# Nanobody swaps against the ribosome assembly protein YhbY

The target was YhbY from Eubacteriales, an RNA-binding protein involved in ribosome assembly. The site combined helical surfaces with a loop near the C-terminus.

Target sequence: MINGKQRAMLRKMGNRLDPTIQIGKGGINENVINEARRELFDKELVKISVLRNVPESTKQISDEIARQTGAEVVQVIGRKFVLYKRNEEEPIIML

Starting nanobody: QVQLQESGGGLVQPGGSLRLSCAASGTFFAIIVMGWYRQAPGKERELVASITAAGKTKYAESVEGRFTISRDNVKNTLYLQMNSLKPEDTAMYYCRDKPYDSWGQGTQVTVSS

Modelled complex:
């Protein structure tokens, strides 16, 4: 679990991220989870956007993807959220 | 916005040396992994060297012992010292901010007699 200071730093970093994964009508599927896992392993951070036609709340989606990937939710703003997962083999961000 | 600007490339003879620089702005440079990559014509982009915020380095086998990656966290600048250059080192060299997956424009290194 990241602490409050670490979360604050990750939020600052997240503000400058562009979304690289979109969740549409298909919702959370294996492709979305695999993409999130790959990006988290490679970069430790990913920003995901949720299209307006998705009925679930962004918070519900962020919590479920975090659960399935073992990531932590850094922030949820509007229809976007940022996940963080430490790469235990080769850490990329020094928190 | 993250901006990365490579410089220091050029034409050199085999056995020569070059020092590449990458000026970074808009990044969290002092706390992230930075890396140098290269792409020769007709080949895929490959990792040359990476360096962690704490200074731990990794090198491609083909350049180990000849190249040295370093960083200046005060100037937000990444360096690559390239010694004993070979024709096979000819490529466009890029620096990379790994968390943002950001790349510079590249600087050309050409090793030929």
């Amino acid at each position: 679990m990241i602490n409050g200071k670490q979360r604050a730093m990750l939020r600052k970093m997240g503000n400058r991220l562009d979304p690289t994964i979109q969740i549409g009508k298909g919702g959370i599927n294996e492709n979305v989870i695999n993409e999130a896992r790959r990006e988290l392993f490679d970069k430790e951070l990913v920003k995901i956007s949720v299209l307006r036609n998705v009925p679930e709340s962004t918070k519900q989606i962020s919590d479920e993807i975090a659960r399935q990937t073992g990531a932590e939710v850094v922030q949820v703003i509007g229809r976007k959220f940022v996940l963080y997962k430490r790469n235990e083999e080769e850490p990329i961000i020094m928190l | 916005q993250v901006q990365l600007q490579e410089s220091g490339g050029g034409l050199v003879q085999p056995g020569g040396s070059l020092r590449l620089s990458c000026a970074a702005s808009g990044t969290f440079f002092a706390i992230i992994v930075m890396g140098w990559y290269r792409q020769a014509p007709g080949k895929e982009r490959e990792l040359v060297a990476s360096i962690t915020a704490a200074g731990k380095t990794k090198y491609a086998e083909s350049v180990e012992g000849r190249f040295t990656i370093s960083r200046d966290n005060v100037k937000n600048t990444l360096y690559l010292q390239m010694n004993s250059l070979k024709p096979e080192d000819t490529a466009m060299y890029y620096c990379r901010d790994k968390p943002y997956d950001s790349w510079g424009q590249g600087t050309q290194v050409t090793v030929s007699s």

Every structure and binding effect here, however plausible, was computed rather than measured. Numbering is sequential along each chain, without an antibody scheme.

Initially, the nanobody's CDR1 lay against the target's Met9 to Arg16 helix and made backbone hydrogen bonds with its Ile92 and Met94. CDR2 met the target's Glu90 and Met94, while CDR3 reached across Met13, Leu17, Asp42 and Lys43. Each variant was built on, and compared with, the best so far, called the working design. Swaps always name nanobody residues.

## Ile32Leu + Pro99Gly + Tyr100Trp

This variant's predicted interaction was far weaker than the starting design's. Pro99 and Tyr100 had both rested on the target's Met13, which Ile32 only grazed. No reliable complex emerged, so no single swap could be blamed.

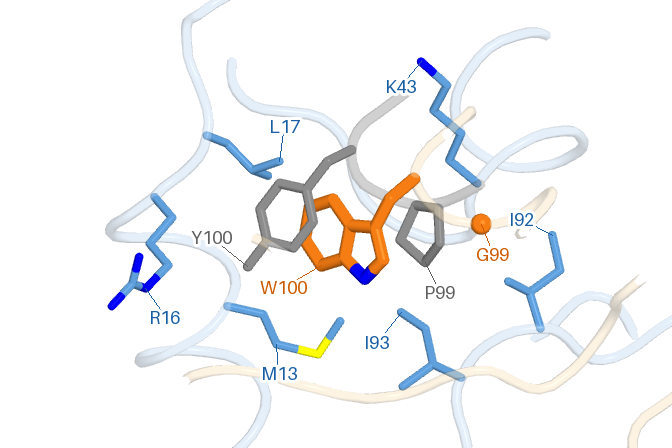
Tyr100Trp and Pro99Gly, with old side chains gray and new ones orange, beside target Met13, Arg16, Leu17 and Ile92 in blue. Each close-up shows one of several predicted models, with close polar atoms joined by dashes; the text follows the consensus of the predictions, so the two can differ.

## Ile31Lys

Incorporating Ile31Lys raised predicted affinity, and it was carried forward. Like isoleucine, this CDR1 lysine lay against the target's Met9 and Met94 and hydrogen-bonded backbone to backbone with Met94. Its long hydrocarbon stem could serve for packing, but the unchanged contacts did not explain the gain.

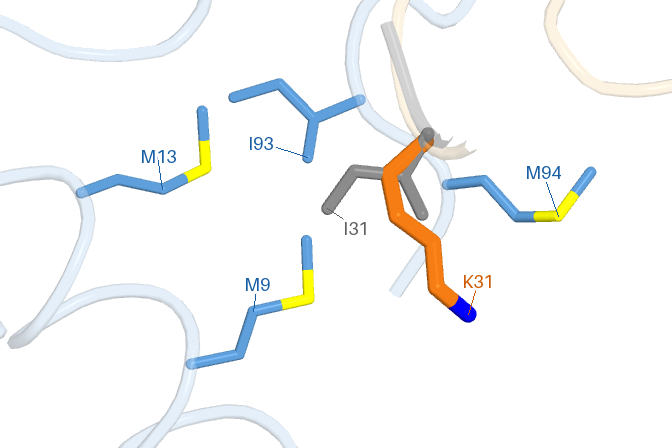
Ile31Lys with target Met9 and Met94.

## Pro99Gly

Under Pro99Gly, modelled binding was worse. The CDR3 proline had nestled against the target's Met13, Ile92 and Ile93, whereas glycine made only glancing contacts. The nanobody's Ile32 settled onto Met13, but its Arg96 and Lys98 lost their salt bridges to target Asp42. The ring probably both filled a hydrophobic patch and braced the loop.

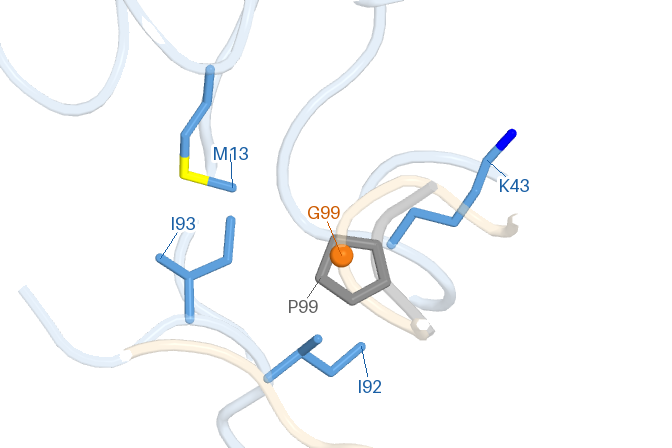
Pro99Gly with target Met13, Ile92 and Ile93.

## Ala30Ser + Val33Thr + Tyr100Trp

This combination was predicted to be highly beneficial and became the working design. Position 30 made no lasting contact either way. Thr33 kept valine's contacts with target Ile92 and added a hydrogen bond to its backbone. Trp100, like tyrosine, covered the target's Met13, Arg16 and Leu17 and hydrogen-bonded to the Met13 backbone. The nanobody's Asp97 and Ser102 also engaged Arg16, though this variant alone could not apportion credit.

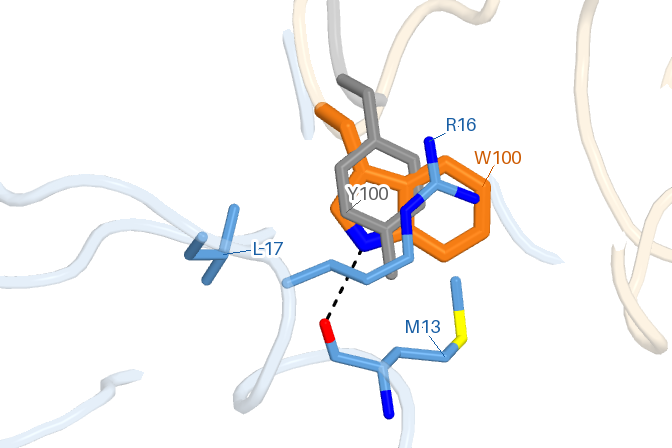
Tyr100Trp with target Met13, Arg16 and Leu17.

## Ala53Asp

The modelled interaction lost much of its strength with Ala53Asp. Both residues touched the target's Met94 from CDR2, but the nanobody's Lys31 now lost its packing there, Thr33 shifted a hydrogen bond from target Ile92 to Pro91, and Arg96 released Asp42. A carboxylate probably sat poorly against methionine.

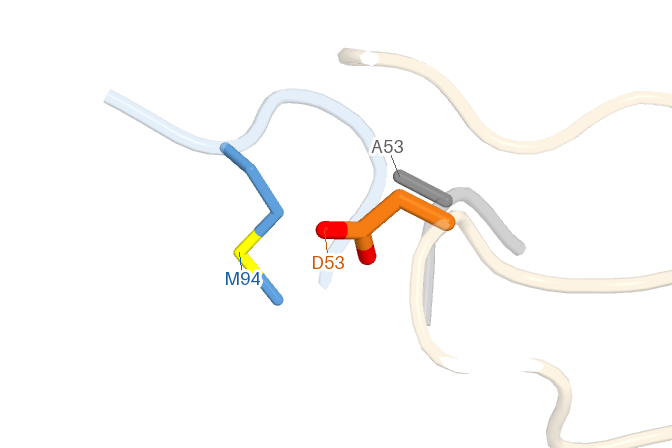
Ala53Asp with target Met94.

## Ile32Thr + Pro99Leu + Asp101Tyr

Incorporating these swaps sharply reduced predicted affinity. Position 32 remained marginal, while Leu99 left proline's patch for the target's Leu45. Tyr101 touched target Lys43 without the salt bridge that aspartate had by now formed. Contacts with the target's Met9, Arg16 and Asp42 also lapsed, suggesting a wider disturbance.

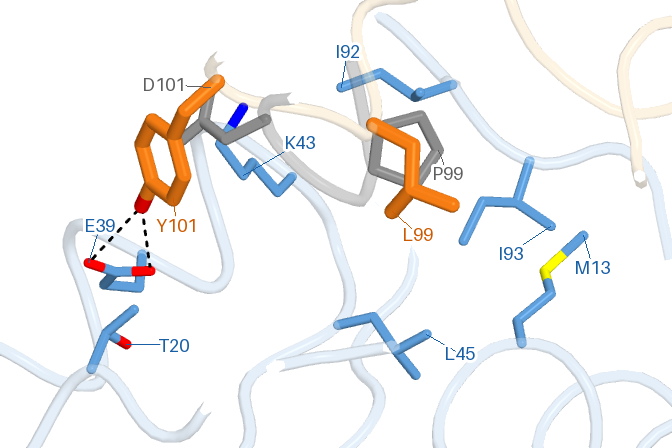
Pro99Leu and Asp101Tyr with target Met13, Lys43, Leu45 and Ile92.

## Lys58Arg

Under Lys58Arg, computed binding was essentially unaffected, and lysine stayed. Either side chain reached from CDR2 to form a salt bridge with the target's Glu90, so the two positive groups appeared interchangeable.

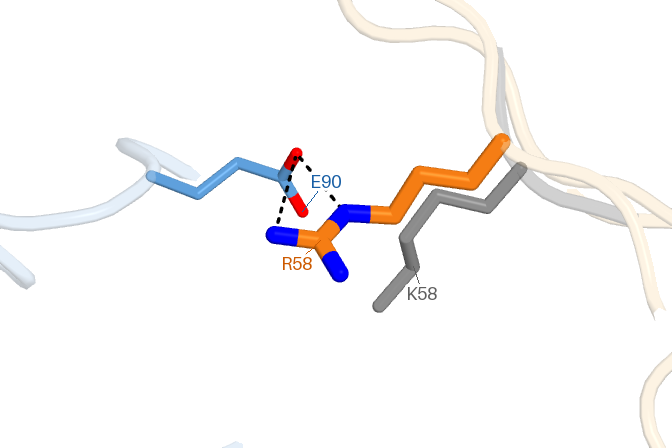
Lys58Arg with target Glu90.

## Ala54Val + Lys98His + Ser102Leu

This trio was predicted to be strongly detrimental. Position 54 still only brushed the target's Met94. His98 gave up lysine's salt bridge to target Asp42 and its packing on Ile92, and Leu102 could not replace serine's hydrogen bond to Arg16. Any of the swaps might have contributed.

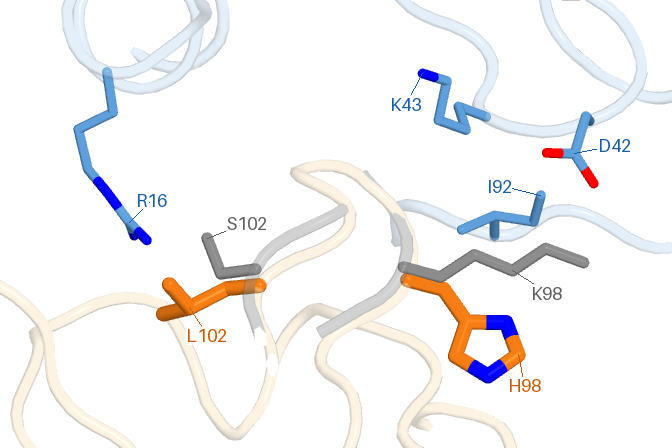
Lys98His and Ser102Leu with target Arg16, Asp42 and Ile92.

## Phe28Gly + Lys31Tyr + Lys98Arg

This variant's computed interaction was much weaker. Glycine removed the CDR1 ring that had covered the target's Met9, Lys12 and Met13. Tyr31 kept the backbone bond to target Met94 but no longer packed against it, while Arg98 preserved the Asp42 salt bridge. Losing the phenylalanine was a plausible cause, though it was not isolated.

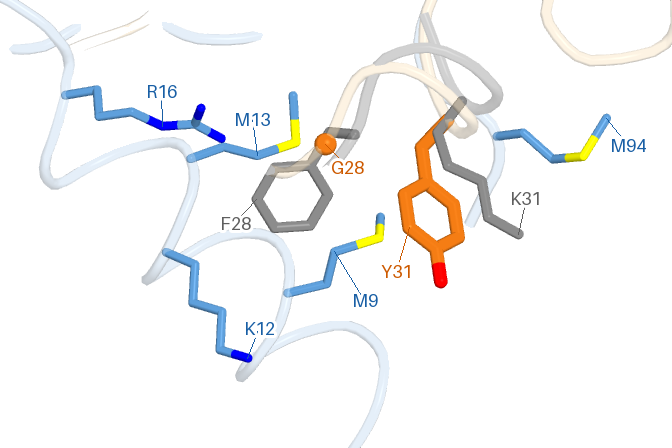
Lys31Tyr and Phe28Gly with target Met9, Lys12, Met13 and Met94.

## Asp101Glu

Incorporating Asp101Glu lowered predicted affinity. Glutamate retained the salt bridge to target Lys43, but the nanobody's Lys31, Arg96 and Ser102 lost contacts with Met94, Asp42 and Arg16, respectively. The longer side chain may have displaced CDR3.

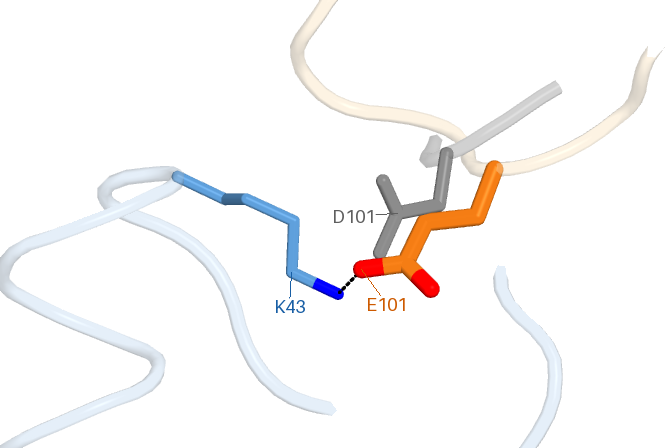
Asp101Glu with target Lys43.

## Lys56Asn

Under Lys56Asn, modelled binding was about the same, and the swap was not kept. Neither residue at this CDR2 position made a persistent target contact.

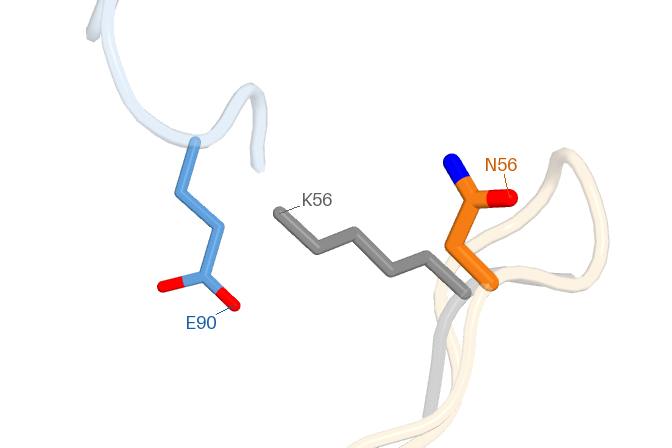
Lys56Asn with target Glu90.

## Ala53Lys

Ala53Lys was predicted to be very detrimental. Alanine had sat against the target's Met94, and with lysine no dependable binding geometry was found. Since both charges had fared badly, the spot probably suited something small and nonpolar.

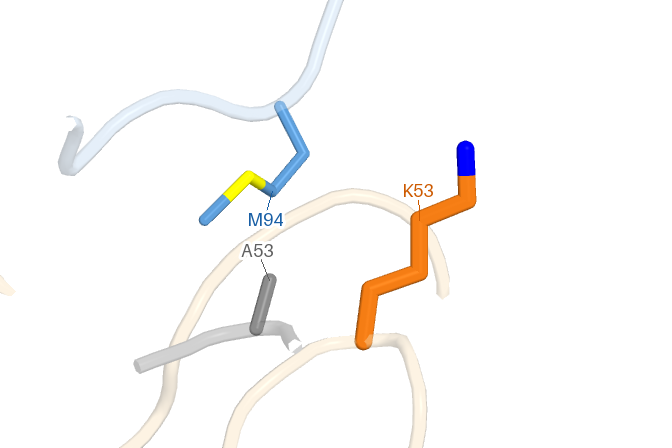
Ala53Lys with target Met94.

## Asp101Tyr

The predicted interaction lost strength with Asp101Tyr alone. The ring leaned on target Lys43 without a salt bridge, and the neighbouring Ser102 let go of target Arg16. As with glutamate, added bulk may have unsettled the loop.

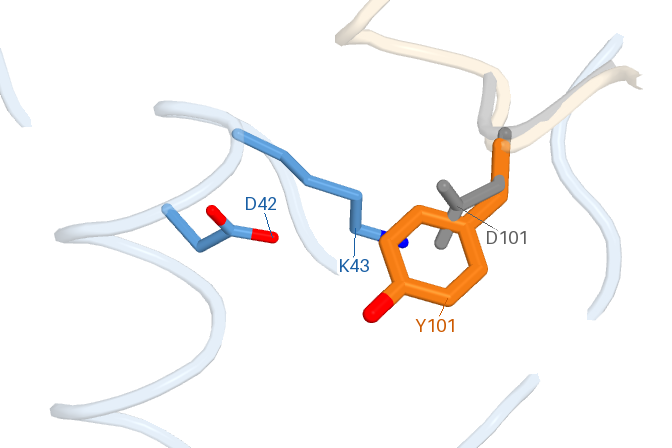
Asp101Tyr with target Asp42 and Lys43.

## Trp100Tyr

Restoring tyrosine greatly reduced predicted affinity. It kept the hydrogen bond to the target's Met13 backbone but no longer packed against Leu17. The nanobody's Gly26 regained a hydrogen bond to target Arg16, while Asp97 and Ser102 lost their hold on it. This reversal isolated tryptophan's contribution, which probably came from its broader ring covering the helix and positioning CDR3.

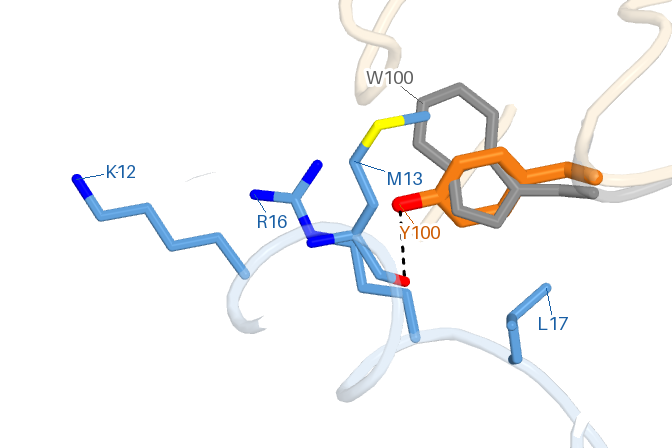
Trp100Tyr with target Met13, Arg16 and Leu17.

## Lys98His + Asp101Tyr + Ser102Arg

Under these swaps, computed binding was far worse. Tyr101 hydrogen-bonded to the target's Asp42, and Arg102 to the Arg16 backbone. However, the salt bridges from nanobody positions 96, 98 and 101 vanished, and His98 only skimmed target Ile92. The new bonds apparently did not compensate.

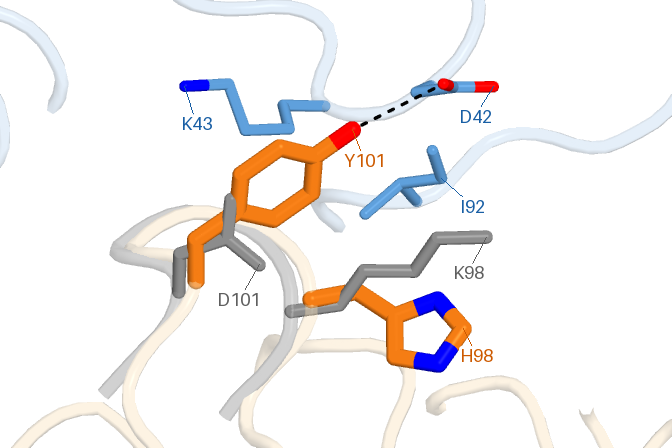
Lys98His and Asp101Tyr with target Asp42, Lys43 and Ile92.

## Lys98Tyr

Lys98Tyr was predicted to be beneficial and joined the working design. Tyrosine kept the packing on target Ile92 but surrendered the Asp42 salt bridge, and other CDR3 polar links to Arg16 and Lys43 disappeared. A large ring may have suited isoleucine better, although the contacts alone did not explain the gain.

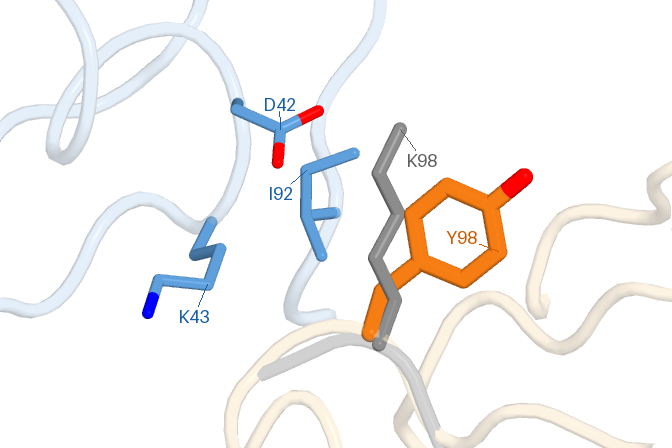
Lys98Tyr with target Asp42, Lys43 and Ile92.

## Tyr98Phe

The modelled interaction kept its strength with Tyr98Phe, so tyrosine remained. Phenylalanine also lay on target Ile92, suggesting that the hydroxyl was dispensable. Contacts gained by the nanobody's Gln3 and Asp97 with target Arg16 brought no clear advantage.

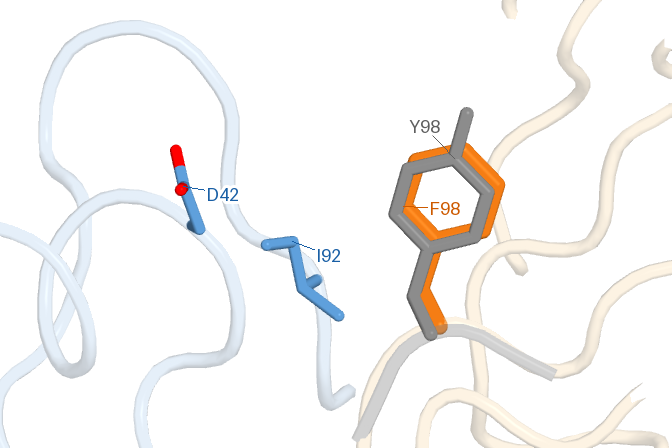
Tyr98Phe with target Asp42 and Ile92.

## Asp101Ser

Incorporating Asp101Ser boosted predicted affinity, and it was kept. Aspartate, already without its salt bridge, had pressed on target Lys43, which serine scarcely touched. The nanobody's Asp97 recovered its bridge to target Arg16, although Tyr98 eased off Ile92. A smaller residue may have let the loop settle.

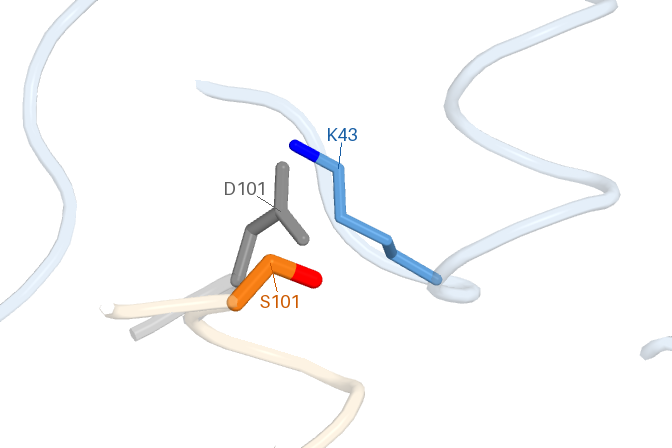
Asp101Ser with target Lys43.

## The resulting design

The best design overall carried Ala30Ser + Ile31Lys + Val33Thr + Lys98Tyr + Tyr100Trp + Asp101Ser. Its interface was modelled with confidence, and its predicted binding was far better than at the start.

Final nanobody: QVQLQESGGGLVQPGGSLRLSCAASGTFFSKITMGWYRQAPGKERELVASITAAGKTKYAESVEGRFTISRDNVKNTLYLQMNSLKPEDTAMYYCRDYPWSSWGQGTQVTVSS

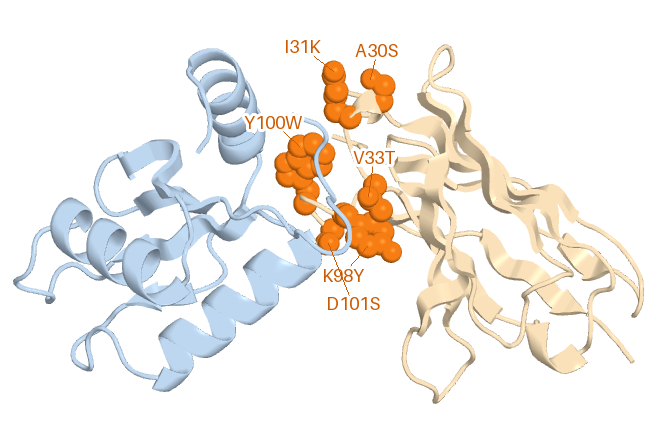
The final complex, with the target pale blue, the nanobody pale orange and changed side chains as orange spheres.

## What the target wanted from a binder

The predictions favored hydrophobic cover around the target's Met13, from the nanobody's Trp100, Pro99 and probably Phe28. They also favored lysine over isoleucine at nanobody position 31, where the backbone, like that of position 33, bonded to the target's Ile92 to Met94 stretch. Alanine suited position 53, against target Met94.

Salt bridges framed this core: nanobody Arg96 to target Asp42, Asp97 to Arg16, and lysine or arginine at 58 to Glu90. Not every charge pair was worth keeping, since the predictions preferred tyrosine or phenylalanine at nanobody position 98 and, alongside that tyrosine, serine at 101. They argued against large or charged residues at 53, replacing Pro99, shrinking Trp100 to tyrosine, and adding bulk at 101.